# Reshaping a nanobody against a DUF86 domain-containing protein

An arginine on a helix of the target, a DUF86 domain-containing protein from the Terrabacteria group, faces a cluster of acidic side chains on the starting nanobody. The nanobody's CDR3 loop also covers a largely nonpolar patch, while CDR2 meets a stretch rich in aspartates. All structures and outcomes described here come from computation, and none has been measured.

Target: MSRDLESLIDIERAATRILRFSQGIQYSQLIDNNEKLSAILYQVTIIGEATKRISPEFRQSHPEIPWRNLAGMRDIIIHQYDQVDFDIVWDVIQHKLPQLLISLQPLITNFNTPS

Starting nanobody: EVQLLESGGGLVQPGGSLRLSCAASGFTFSDYAMSWVRQAPGKGPEWVSGIGRYHGKTYYARSVKGRFTISRDNSKNTLYLQMNSLRAEDTAVYYCARQSFWALNPTDPEDLDYRGQGTLVTVSS

In silico complex, binder last:
């Protein structure tokens, strides 16, 4: 399997796990549930690392994916002294990851298919 | 079509106050984080302040923290910047800016996709 394809699948899997972990929660529960938050942040780290493994050539040919934002996501969410920006985490769960999964699907499904 | 229309600029003495407004249209205002960016004469753009979409978390450049307050009214599609204790170095054209859908870092100017025409703030004796 291509290193780029493996990395895309890793991103998809991690994003799906985050959405599953956060299913049905409210904003206040995100703040108060350290176990769930830690699981989500671990998956955010996986997304960032997998994104960094995507080749520059693949990233250039698929500008619809926010490669820079995905690669830096953990560092944006978690500041020095382990302070978490819950507004960003909530926005990632509610809006960014669902749209990311929609955008990733054709890249994974059509991998190795000439356009 | 995305439109951002700033107003409220003017001439003010050091130590004075101004309130900037930005009327937004052509998009669902509540779906986007928003920012103020300024550009002083002869200088590059400088991010000033940002505000999140959900719970209104606010972010400030170190140079304005404690003096400026960003706010939004989603029912009026309006972004505000209250500027207090103004200094000569605050002289600039102030731009209302929308952060792109994928913006995660409210302080990164590369994540801004639209800005208005600006409103001039001059702080002078």
């Amino acid at each position: 399997m291509s290193r780029d394809l493996e990395s895309l699948i890793d991103i998809e899997r991690a994003a799906t796990r985050i959405l599953r972990f956060s299913q049905g929660i409210q904003y206040s529960q995100l703040i108060d549930n350290n176990e769930k938050l830690s699981a989500i942040l671990y998956q955010v780290t996986i997304i960032g690392e997998a994104t960094k493994r995507i080749s520059p050539e693949f990233r250039q040919s698929h500008p619809e994916i926010p490669w820079r934002n995905l690669a830096g996501m953990r560092d944006i969410i978690i500041h020095q002294y382990d302070q978490v920006d819950f507004d960003i985490v909530w926005d990632v769960i509610q809006h960014k990851l669902p749209q990311l999964l929609i955008s990733l699907q054709p890249l994974i499904t059509n991998f190795n298919t000439p356009s | 079509e995305v439109q951002l229309l700033e107003s409220g600029g003017g001439l003010v003495q050091p130590g004075g106050s101004l309130r900037l407004s930005c009327a937004a249209s052509g998009f669902t205002f509540s779906d986007y984080a928003m920012s103020w960016v300024r550009q002083a004469p002869g200088k590059g753009p400088e991010w000033v302040s940002g505000i999140g979409r959900y719970h209104g978390k606010t972010y400030y450049a170190r140079s304005v923290k404690g003096r400026f307050t960003i706010s939004r009214d989603n029912s009026k599609n309006t972004l505000y910047l209250q500027m207090n204790s103004l200094r000569a170095e605050d002289t600039a054209v102030y731009y209302c800016a929308r952060q792109s859908f994928w913006a995660l870092n409210p302080t990164d100017p590369e994540d801004l996709d639209y800005r208005g025409q600006g409103t001039l703030v001059t702080v002078s004796s």

Numbering runs sequentially along each chain and follows no antibody scheme. Substituted residues always belong to the binder, and their contact partners to the target. Each trial modifies the parent, meaning the best design so far, and substitutions carry forward only where stated.

## 1. Y54F and W102S

In CDR2, Y54 rests against target W90, D91, Q94 and H95, hydrogen bonding to the last. In CDR3, W102 touches P66, K96, Q99 and L100 and makes a backbone hydrogen bond to N69. With both replaced, the nanobody is predicted to bind more weakly, and it has no reliable pose. Losing the broad indole ring is the more drastic change, but this trial alone cannot assign the cost.

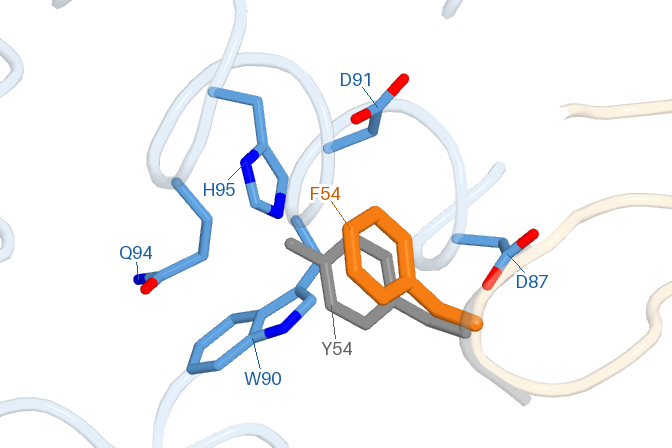
Y54F is shown with the old side chain gray, the new one orange, and target D87, W90, D91, Q94 and H95 blue. Only one of the repeated predictions is pictured each time, with dashes for its possible hydrogen bonds; the text follows the consensus of the predictions, so the two can differ.

## 2. H55L

H55 in CDR2 lies against target Y27 and D87, with a backbone hydrogen bond to D87. Leucine leaves predicted binding about the same. It keeps Y27 and the backbone bond while giving up the packing against D87, and binder R53 gains packing against D91. The imidazole itself seems dispensable.

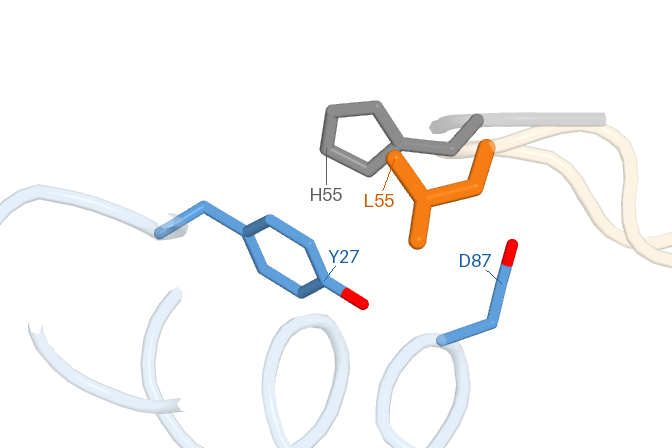
H55L appears beside target Y27 and D87.

## 3. Y54F

This substitution removes only the hydroxyl of Y54, which touches target W90, D91 and Q94 and both packs and hydrogen bonds with H95. The modelled interface holds steady. Phenylalanine retains W90, D91 and H95 but loses Q94 and the hydrogen bond. That tolerance points to W102S as the likely liability in trial 1.

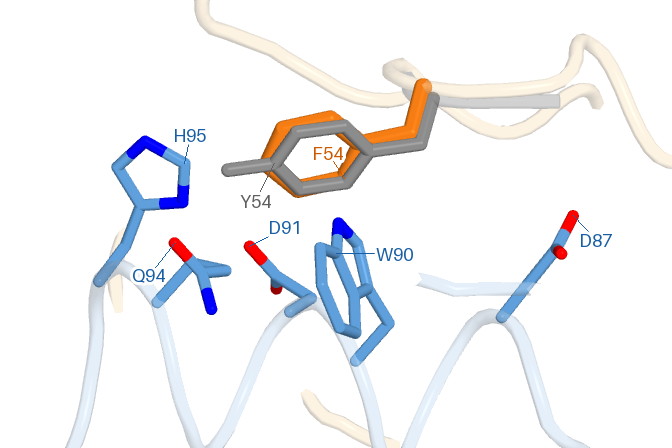
Y54F is drawn among target D87, W90, D91, Q94 and H95.

## 4. F101V and E110Y

Within CDR3, F101 contacts target H95, K96 and Q99, with a backbone hydrogen bond to K96, and E110 forms a salt bridge with R68. The variant is expected to be a far weaker binder. Its placement is too uncertain to read contacts from. A smaller packing surface, a missing charge or both could be responsible.

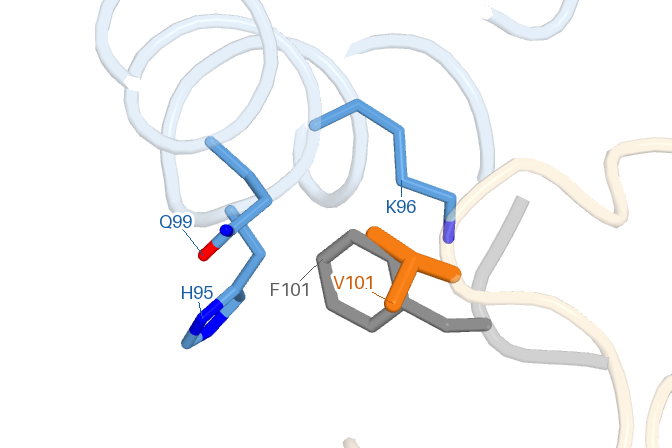
F101V is shown near target H95, K96 and Q99.

## 5. R53S and H55R

R53 in CDR2 forms a salt bridge with target D91 and packs and hydrogen bonds with H95, while sitting near the positive K96. H55 touches Y27 and D87. The modelled interface improves, and this variant becomes the parent.

S53 has no lasting contact, whereas R55 keeps both neighbours and forms a salt bridge with D87. Elsewhere, binder Y54 loses W90 and its hydrogen bond to H95, and binder L104 trades N69 for V92. Moving a positive charge away from a lysine and toward an aspartate plausibly helps, though neither substitution is tested alone.

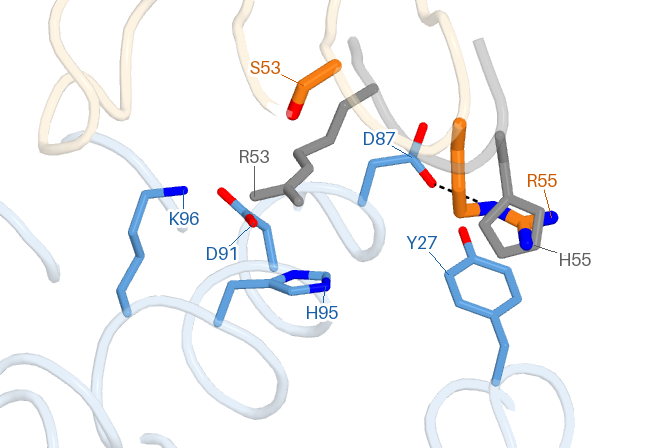
R53S and H55R appear with target Y27, D87, D91, H95 and K96.

## 6. Y59N

Y59 in CDR2 hydrogen bonds to D85 on a target loop. With asparagine here, the design is predicted to bind more weakly. N59 makes no persistent contact: its amide can donate hydrogen bonds, but probably cannot reach as far as the tyrosine hydroxyl.

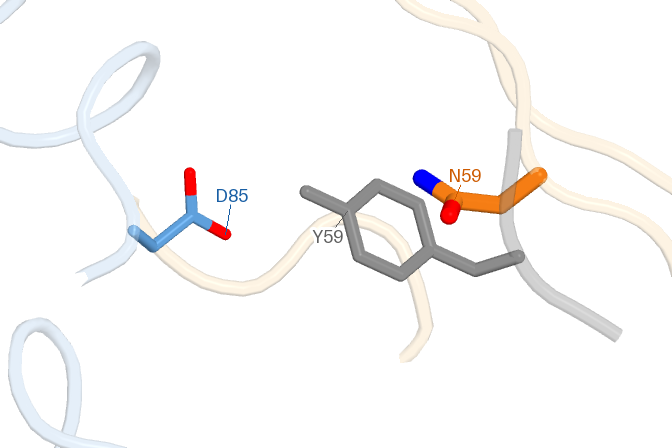
Y59N is drawn with target D85.

## 7. W102K

W102 spans target P66, K96, Q99 and L100 and has a backbone hydrogen bond to N69. The modelled interface deteriorates with lysine. K102 touches E64 and P66 and hydrogen bonds to the E64 backbone, abandoning the other partners. Among nearby shifts, binder F101 stops packing against K96. A thin, charged chain seems a poor replacement for a broad ring.

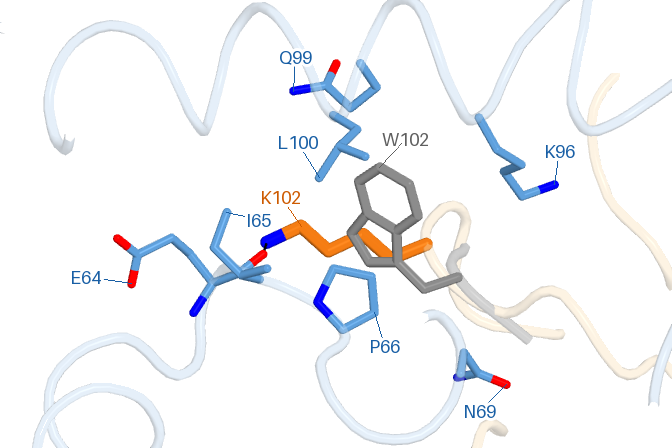
W102K is shown among target E64, P66, N69, K96, Q99 and L100.

## 8. E110D

E110 pairs with target R68, and aspartate offers the same charge on a shorter chain. Predicted binding is essentially unchanged. D110 has no stable contact, so this salt bridge appears expendable, perhaps because binder D108 and D111 also engage R68.

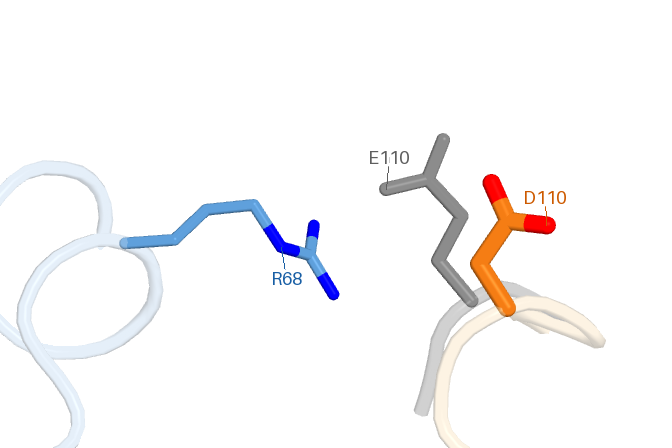
E110D appears beside target R68.

## 9. D111K

This substitution reverses the charge of D111 in CDR3, which forms a salt bridge with target R68 and a hydrogen bond with N69. The result is expected to be a much weaker binder, with no dependable pose. Lysine probably both removes those interactions and repels R68.

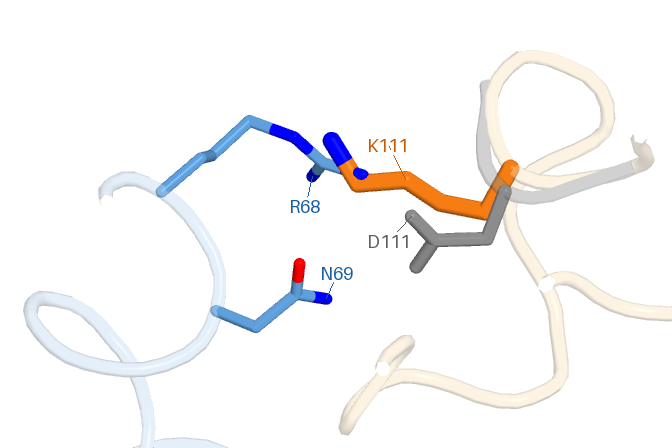
D111K is laid onto the parent's pose beside target R68 and N69.

## 10. Y54L and F101I

In the parent, Y54 touches target D91 and H95, and F101 lies along H95, K96 and Q99. Replacing both rings weakens predicted binding. L54 reaches W90, D91, Q94 and H95, but I101 keeps only the backbone hydrogen bond to K96, and binder W102 loses its bond to N69. Lost packing at 101 is a plausible cause, although the pairing leaves this unresolved.

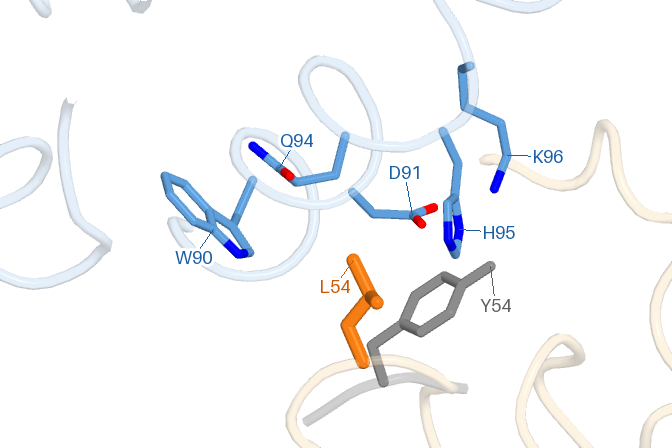
Y54L is drawn with target W90, D91, Q94, H95 and K96.

## 11. W102Y and N105V

W102 covers target P66, K96, Q99 and L100, while N105, also in CDR3, touches I76. The modelled interface deteriorates sharply, and no trustworthy arrangement emerges. Tyrosine may be too small to stand in for tryptophan, or the branched valine may distort the loop.

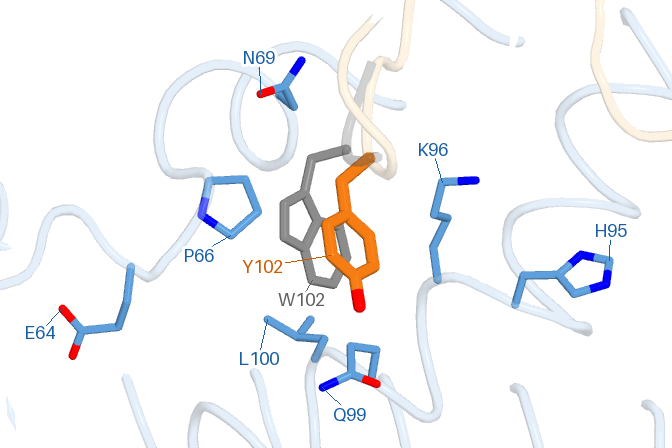
W102Y is overlaid on the parent's pose near target P66, N69, K96, Q99 and L100.

## 12. L104I and T107E

In CDR3, L104 sits against target M73, I76, V92 and K96, while T107 has no regular partner. This variant is predicted to bind more tightly, and both substitutions enter the parent. I104 touches N69, M73 and I76, and E107 still lacks a steady contact. Isoleucine's shape or the extra negative charge might help, but the contacts do not explain the gain.

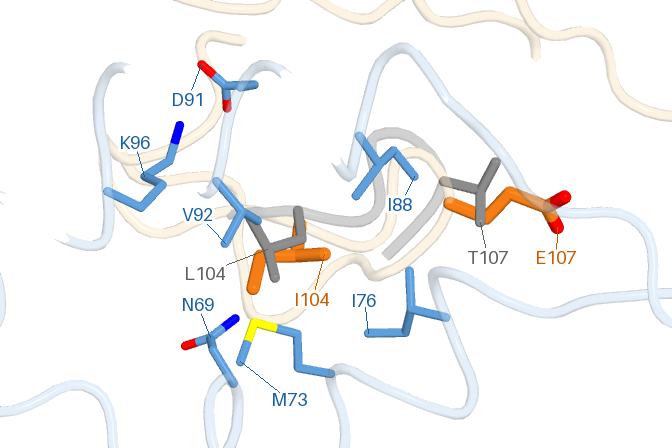
L104I and T107E are shown with target residues including N69, M73, I76, V92 and K96.

## 13. K57V and D111P

K57 in CDR2 lies against target D85 and D87, forming a salt bridge with D85, and D111 engages R68 and N69. Predicted binding is far weaker, and the nanobody cannot be placed with confidence. Each substitution removes a charged partner, and proline may also strain CDR3, so the cause cannot be pinned on either.

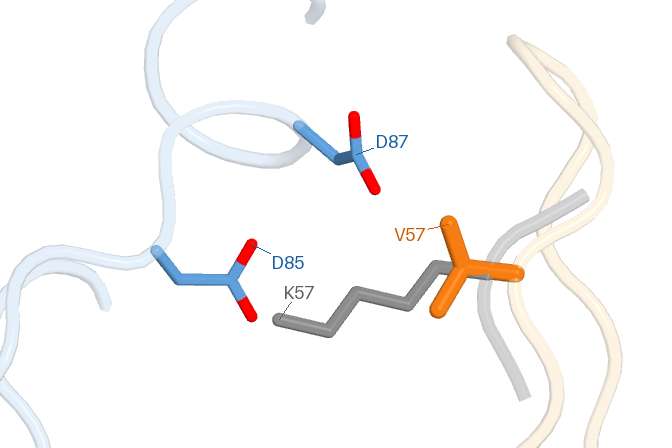
K57V appears beside target D85 and D87.

## 14. Y54R and Y59S

Y54 contacts target D91 and H95, and Y59 hydrogen bonds to D85. The modelled interface deteriorates greatly, leaving no credible pose. Serine is probably too short to reach D85, and arginine may fit poorly at 54 despite the nearby aspartate.

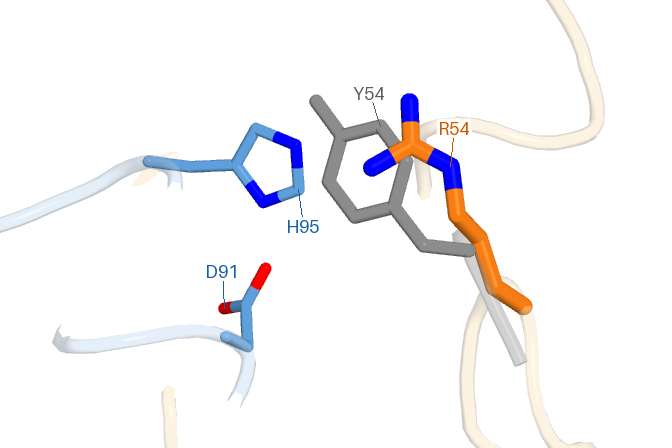
Y54R is shown with target D91 and H95.

## 15. Y54R and Y59L

Arginine again replaces the ring beside target D91 and H95, while leucine now replaces the tyrosine bonded to D85. This too is expected to be a far weaker binder, and its pose is unresolved. Leucine's side chain cannot hydrogen bond. Both pairs cost more than Y59N did, which casts suspicion on Y54R without isolating it.

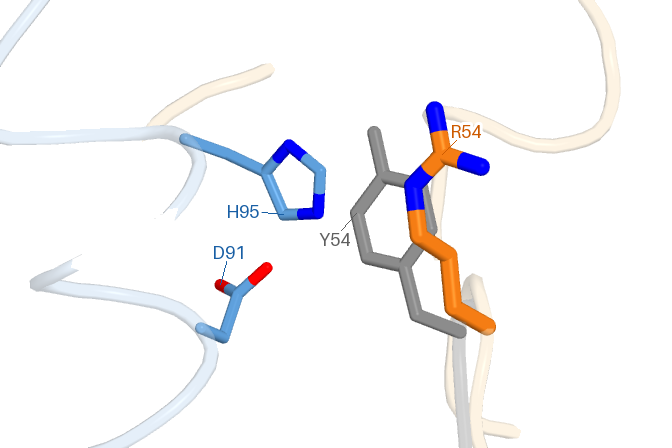
Y54R in this variant is drawn beside target D91 and H95.

## 16. K57R and I104F

K57 touches target D85 and D87, and I104 meets N69, M73 and I76. With both enlarged, the design is predicted to bind more weakly. R57 preserves the lysine's contacts, including the salt bridge, and F104 adds V92 and K96. The contacts offer no clear explanation, though either bulkier side chain could fit less comfortably.

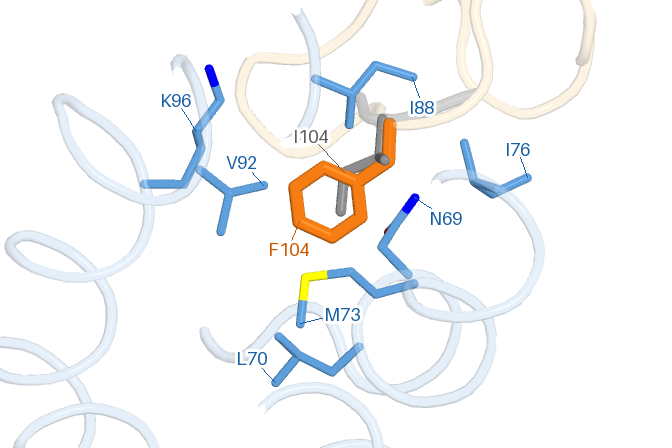
I104F appears among target N69, M73, I76, V92 and K96.

## 17. P109L

P109 lies between acidic residues of CDR3 and has no sustained target contact. The leucine variant is expected to be a stronger binder and becomes the parent. L109 also stays off the target, but binder A103 gains a backbone hydrogen bond to K96, and binder I104 now touches that lysine. Releasing proline's backbone constraint may let the loop settle more closely.

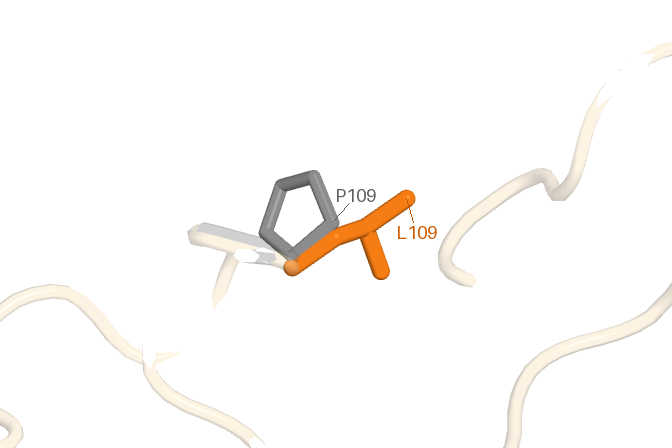
P109L is shown with no target residue close enough to draw.

## What this target wants from a binder

The best design carries R53S, H55R, L104I, T107E and P109L. It is predicted to bind far more tightly than the starting nanobody, with moderate confidence in its modelled interface.

Final nanobody: EVQLLESGGGLVQPGGSLRLSCAASGFTFSDYAMSWVRQAPGKGPEWVSGIGSYRGKTYYARSVKGRFTISRDNSKNTLYLQMNSLRAEDTAVYYCARQSFWAINPEDLEDLDYRGQGTLVTVSS

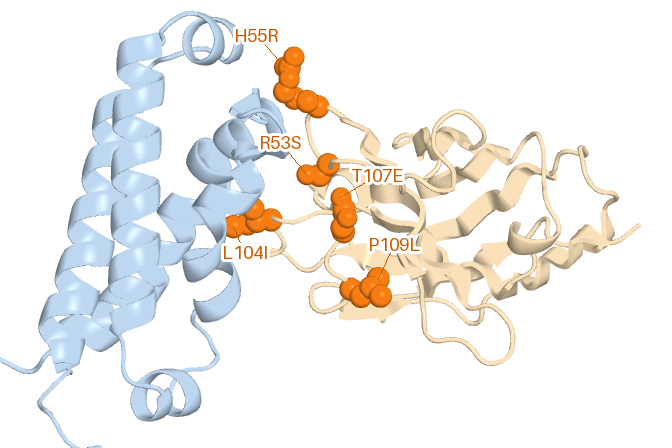
The final complex shows the target in pale blue and the binder in pale orange, with side chains that differ from the start as orange spheres.

In CDR2, the predictions favor positive side chains at 55 and 57, facing target D87 and D85, and a long hydrogen-bond donor at 59. Position 54 accepts either tyrosine or phenylalanine against target D91 and H95, and position 53 can be small and neutral when 55 is arginine.

In CDR3, they favor the large rings of F101 and W102 around target K96 and Q99, and a medium aliphatic residue at 104 against M73 and I76. Acidic residues suit target R68, with D111 worth preserving and the salt bridge from 110 apparently optional. Leucine is preferred to proline at 109, even without direct contact.

The predictions argue against lysine at 102 or 111 and against asparagine at 59. Smaller residues at 101, serine or tyrosine at 102, arginine at 54 and phenylalanine at 104 also look risky, though that evidence comes from paired substitutions.